The target was an HPr domain-containing protein from Eubacteriales.

Target sequence: MLKKDVFFRTMSDIQNFNKIAFRCDYDVDLQQGKYLVDAKSIMGIFSMDVGKPLVLVLHTEEEEELLKFQDYFKEEIEG

Starting minibinder sequence: SLSPEQVRQFGAFYEALAVLKKAIDTASEDELVRRLMKIHEKHGVEVSEADTRRIIQFAQANSDLYRRMISKYLAEKAQ

Predicted complex (target, then binder):
């Protein structure tokens, strides 16, 4: 499984993210703390605290698949 | 393009957002859960009560953020 931190800034981000996830052949989840939801369900995504970062979980070994979601990667600034 | 399943999901979702926009600050958690579950049932969309309650709890704790996000999204959809 591949994991990456994501953050949604608008409802359009959430909608577009969901459309990408829905087209994936593999399971796609979002995790926040102990909660795990099906990212292919728009209401499932909205059931998370979307004002805070989430963990994207792709049930694939193809590392290139993460790039489909790069617009939603949490930006980190490190010195 | 959306699948028939996605059309039902978004239909229920948009109606649920309209309810949240109007009532997030004034209705009880239990009342909102009941109304959202009924909306999804009407659209033929299965959702869990636990997930529905979690979204309402997060939305009520962050009502300004959720209301702004919902308002922008519903305005975009109305076009």
């Amino acid at each position: 499984m591949l994991k990456k931190d994501v953050f949604f800034r608008t409802m359009s981000d959430i909608q577009n993210f969901n459309k990408i996830a829905f087209r994936c052949d593999y399971d796609v989840d979002l995790q926040q703390g102990k909660y795990l939801v099906d990212a292919k369900s728009i209401m499932g995504i909205f059931s998370m605290d979307v004002g805070k970062p989430l963990v994207l979980v792709l049930h694939t070994e193809e590392e290139e698949e993460l790039l489909k979601f790069q617009d939603y990667f949490k930006e980190e600034i490190e010195g | 393009s959306l699948s028939p399943e996605q059309v039902r999901q978004f239909g229920a979702f948009y109606e649920a957002l309209a309810v949240l926009k109007k009532a997030i600050d004034t209705a009880s958690e239990d009342e909102l859960v009941r109304r959202l579950m009924k909306i999804h049932e009407k659209h033929g969309v299965e959702v869990s009560e636990a997930d529905t309650r979690r979204i309402i709890q997060f939305a009520q704790a962050n009502s300004d953020l959720y209301r702004r996000m919902i308002s922008k999204y519903l305005a975009e959809k109305a076009q």

All structures and binding outcomes described here were computed, and none was measured.

The first variant carried F13V in helix 1, where the binder's F13 lay against target M11, I42, M43 and F46. The predicted change in binding was a decrease, so the starting design remained the reference. No reliable pose emerged, but valine was probably too short to span those four hydrophobic side chains.

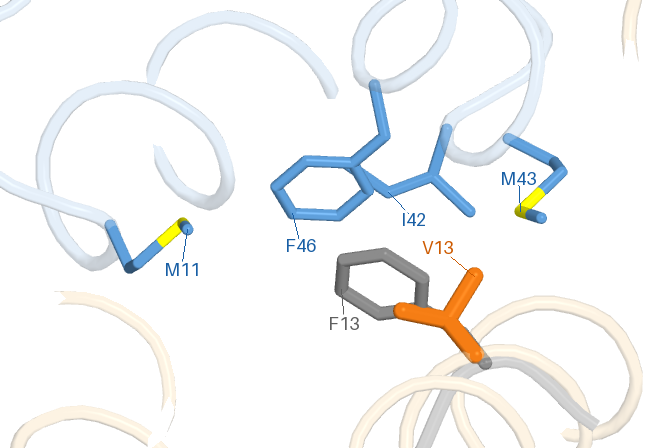
F13V, with the old side chain in gray, the new one in orange, and target M11, I42, M43 and F46 in blue. Throughout, dashed lines are the polar contacts of just the one model drawn; the description keeps to bonds found in a majority of the models.

L17E changed a leucine one turn further along, which rested on target F46. With this mutation, the binder's predicted affinity fell. The variant could not be placed with confidence, and a likely cause was the cost of burying a carboxylate against an aromatic ring.

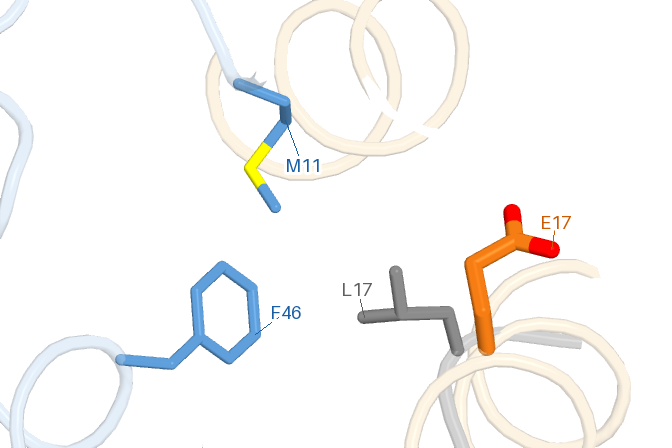
L17E, laid onto the reference pose, beside target M11 and F46.

Q9E/R54F altered two polar contacts. Binder Q9, in helix 1, touched target I42 and hydrogen-bonded to its backbone, while binder R54, in helix 3, lay against target Y35 and hydrogen-bonded to S47. With both mutations in place, the binder was expected to bind worse. Its pose was uncertain. Neither new side chain normally donates a hydrogen bond, which may have mattered at either site.

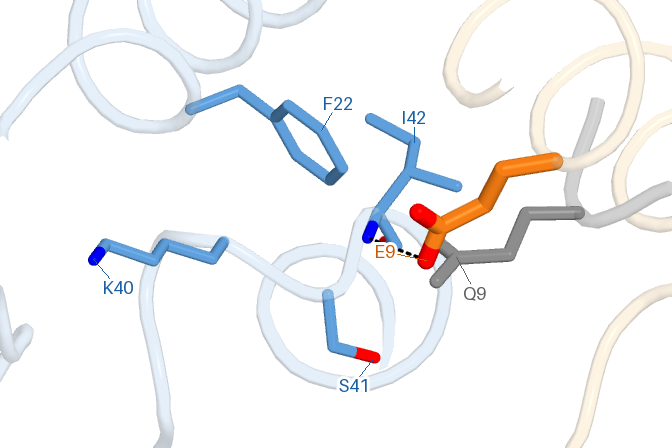
Q9E near target F22, K40, S41 and I42.

L20E/F58Y replaced a helix 1 leucine that grazed target F46 and a helix 3 phenylalanine that covered target S47, M48 and D49. The computed verdict was worse binding, and no dependable pose resulted. A charge near target F46 may again have been unfavorable, although the added hydroxyl could also have been responsible.

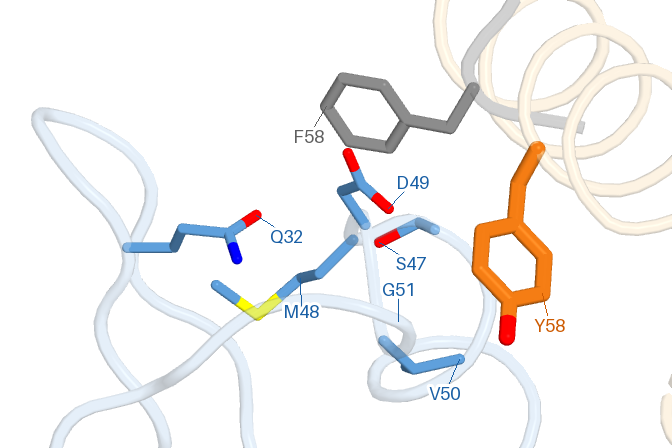
F58Y with target Q32 and the stretch from S47 to G51.

K77Q exchanged a helix 4 lysine that had no lasting contact with the target. Predicted binding showed a large increase, and this variant became the reference. Q77 only brushed target Q15, while binder F10 gained contact with target K19, and binder D51 with target S47. Removing a positive charge may have helped, but the contacts did not explain so large a gain.

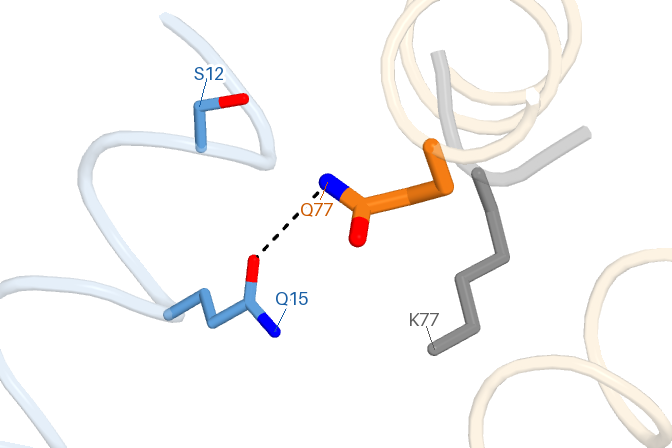
K77Q near target S12 and Q15.

A16V enlarged a helix 1 alanine that made no consistent target contact. The modelled affinity rose, and the mutation joined K77Q in the reference. V16 reached target M43, plausibly filling space beside that hydrophobic side chain. Binder L20, Y66 and M69 gained packing against target F46, V50 and T10, respectively, while binder L2 lost target K19 and binder I55 lost target M43.

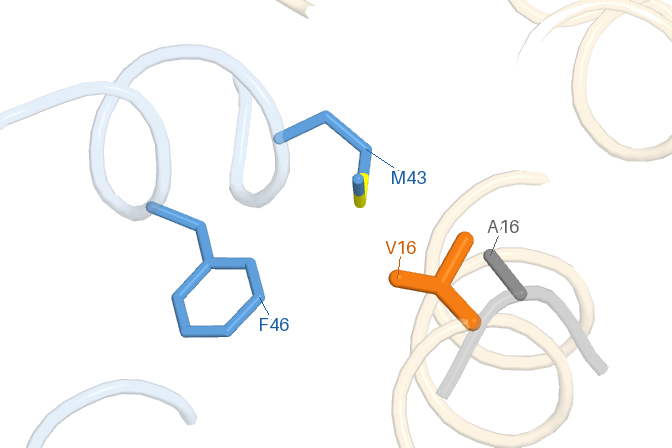
A16V beside target M43 and F46.

E76N replaced the helix 4 glutamate that hydrogen-bonded to target S12. With it in place, the binder was predicted to bind about as well as the reference, which was retained. N76 had no stable target contact, and binder V16 picked up target F46. The bond to the serine apparently contributed little.

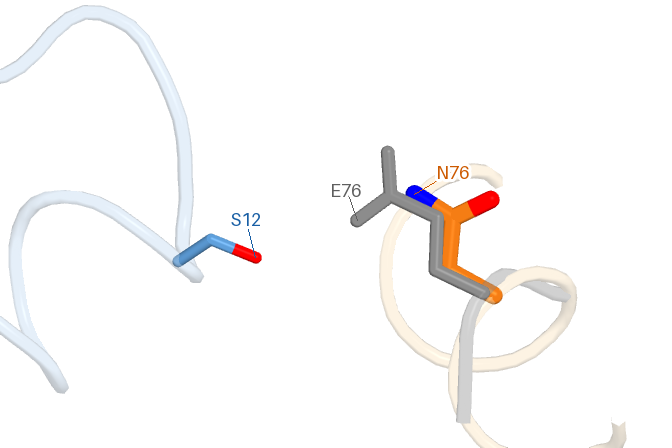
E76N beside target S12.

R54Q/M69W changed the arginine that met target Y35 and the S47 backbone, together with a helix 4 methionine lying on target T10 and M11. The prediction was far worse binding, with no trustworthy pose, and the pair was dropped. Tryptophan may have been too bulky for the place held by a flexible methionine, but its effect could not be separated from that of R54Q.

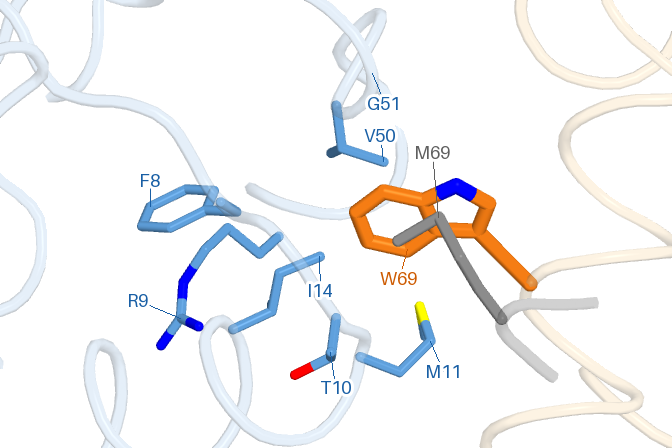
M69W among target F8, R9, T10, M11, I14, V50 and G51.

F58N/R67K replaced the ring over target S47, M48 and D49, along with a helix 4 arginine that had no regular target partner. The computed change in binding was an increase, and both mutations entered the reference. N58 hydrogen-bonded to the backbone of target S47 and M48 while still touching D49, and K67 remained unengaged. Binder I55 regained target M43, and binder Y66 bonded to the backbone of target V50. A small amide plausibly suited this exposed backbone better than a ring, although neither mutation was tested alone.

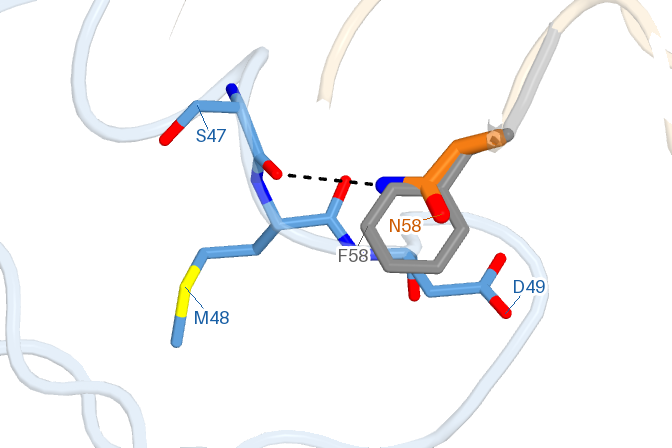
F58N beside target S47, M48 and D49.

Y66V shortened the helix 4 tyrosine that lay against target F46 and V50 and bonded to the V50 backbone. Predicted affinity held roughly steady, and the reference kept its tyrosine. V66 merely skimmed target M11, suggesting that the tyrosine's contacts were worth less than they appeared.

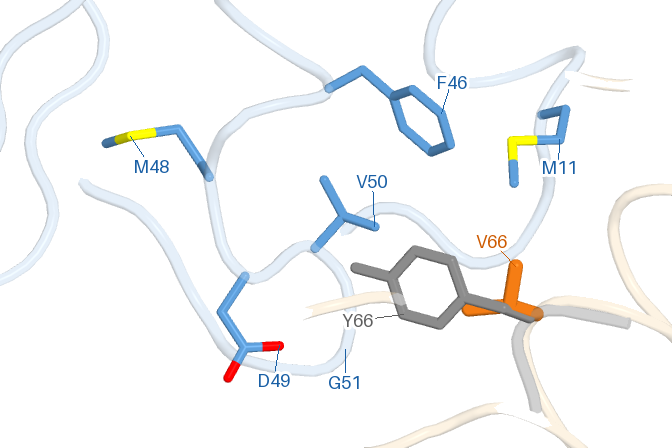
Y66V with target M11, F46 and the loop from M48 to G51.

R54H exchanged the arginine that leaned on target Y35 and bonded to the S47 backbone. With histidine there, the binder was expected to bind about the same, and the reference stood. H54 preserved both interactions and also packed against target S47, probably because its ring could offer both a flat surface and a hydrogen bond donor.

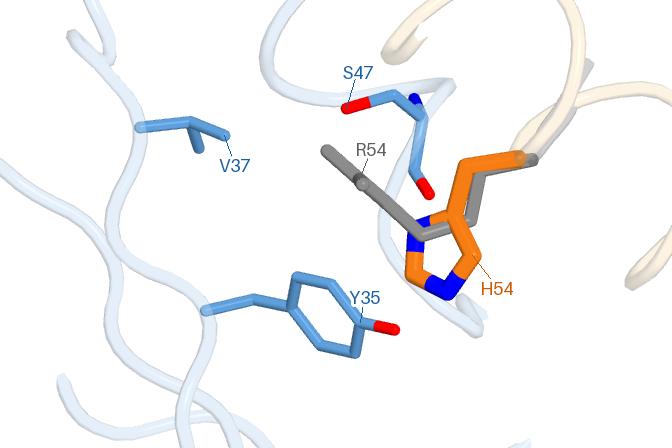
R54H beside target Y35, V37 and S47.

Q9W/Y66K replaced the glutamine now bonded to the backbone of target K40 and I42, and the tyrosine on target F46 and V50. The computed call was worse binding, and neither mutation was kept. W9 lay on target I42 and M43 without those bonds, K66 scarcely reached target D49 and V50, and binder F13 lost target M11. Since Y66V had been tolerated, the change at position 9 or the new charge seemed likelier causes than removal of the tyrosine.

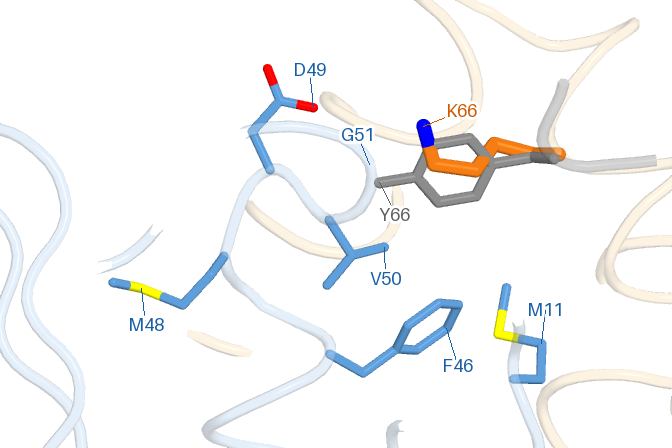
Y66K with target M11, F46 and the loop from M48 to G51.

L65A trimmed a helix 4 leucine in marginal contact with target G51. Predicted binding showed essentially no change, and the reference stayed. A65 made no persistent target contact, consistent with a peripheral position that had little to lose.

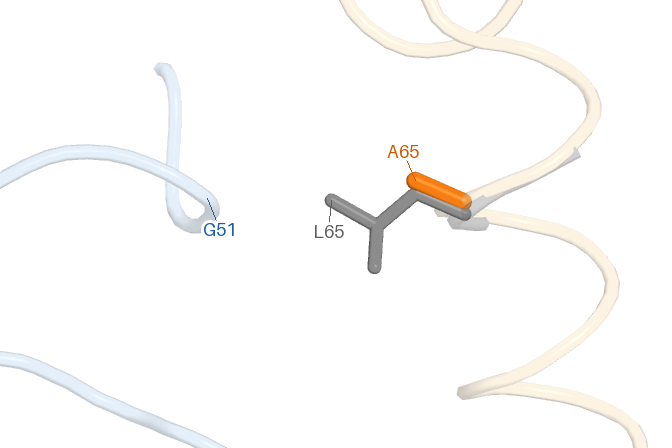
L65A near target G51.

A12L/L65T changed a helix 1 alanine that grazed target M43 and the same leucine near target G51. The modelled affinity stayed about level, and the pair was not adopted. L12 settled against target M43, and T65 had no steady partner. Binder F13 and H40 both lost target M43, while binder Q9 traded its bond to target K40 for packing on I42. The leucine may thus have redistributed contact more than it added any.

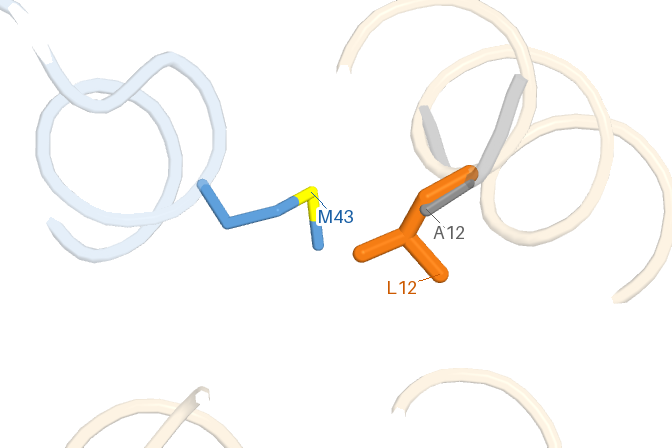
A12L beside target M43.

E76D shortened the glutamate bonded to target S12 while keeping its charge. With aspartate in place, the binder was predicted to bind much as before, and the reference was unchanged. Like asparagine, it held no stable target contact, again suggesting that this hydrogen bond was dispensable.

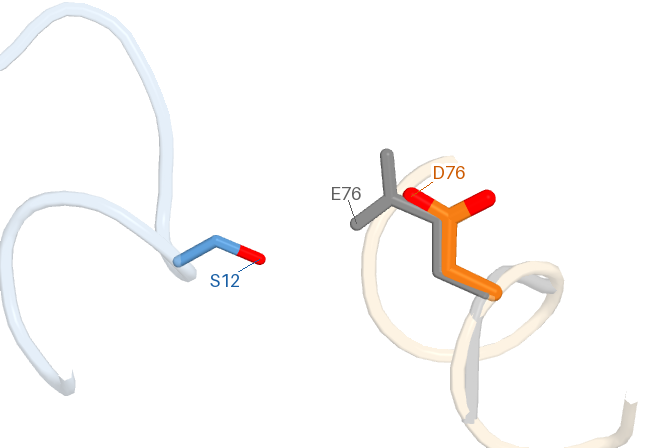
E76D beside target S12.

F13L/R54S reduced both the phenylalanine on target M11, I42, M43 and F46 and the arginine on target Y35 and S47. The predicted result was worse binding, and the pair was set aside. L13 kept the same partners, S54 touched target S47 and kept the backbone bond but lost Y35, and binder Q9 gained packing on target I42. Thinner coverage of the hydrophobic patch, loss of the tyrosine contact, or both could have been responsible.

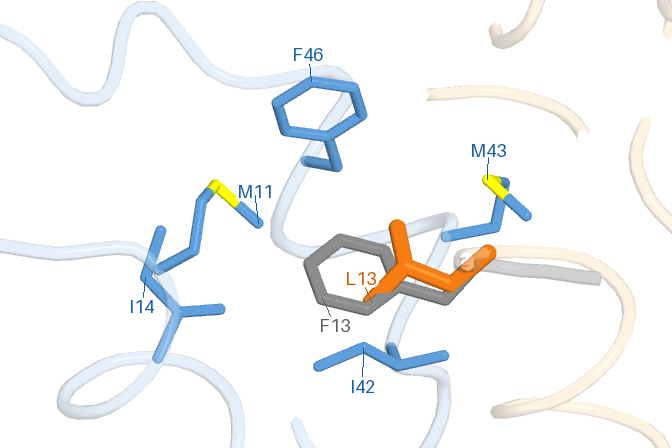
F13L among target M11, I14, I42, M43 and F46.

The best design overall carried A16V/F58N/R67K/K77Q. It had a confidently modelled interface and was predicted to bind far better than the start.

Final sequence: SLSPEQVRQFGAFYEVLAVLKKAIDTASEDELVRRLMKIHEKHGVEVSEADTRRIIQNAQANSDLYKRMISKYLAEQAQ

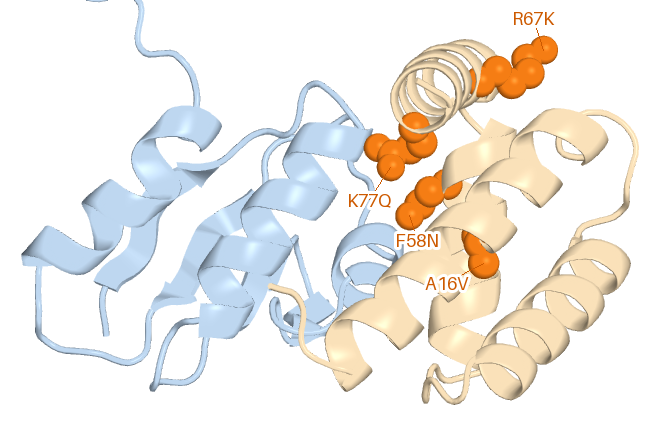
The final complex, with the target in pale blue, the binder in pale orange and the side chains of A16V/F58N/R67K/K77Q as orange spheres.

The predictions favored a binder that covered target M11, I42, M43 and F46 with hydrophobic side chains: phenylalanine at binder position 13, valine at 16 and leucine at 17, accompanied by F10, L20, I55 and M69. Around that patch, they favored hydrogen bonds to the target's backbone, from binder Q9 to target K40 and I42, from arginine or histidine at 54 to target S47, and probably from binder N58 to target S47 and M48. Glutamine in place of lysine at 77 gave the largest predicted gain despite little direct contact, while binder positions 12, 65, 66 and 76 each tolerated some substitution.

The predictions argued against valine at binder position 13 and a negative charge at 17. Less certainly, because these mutations came in pairs, they also disfavored replacing Q9, leucine at 13, glutamate at 20, phenylalanine, glutamine or serine at 54, tyrosine at 58, lysine at 66 and tryptophan at 69.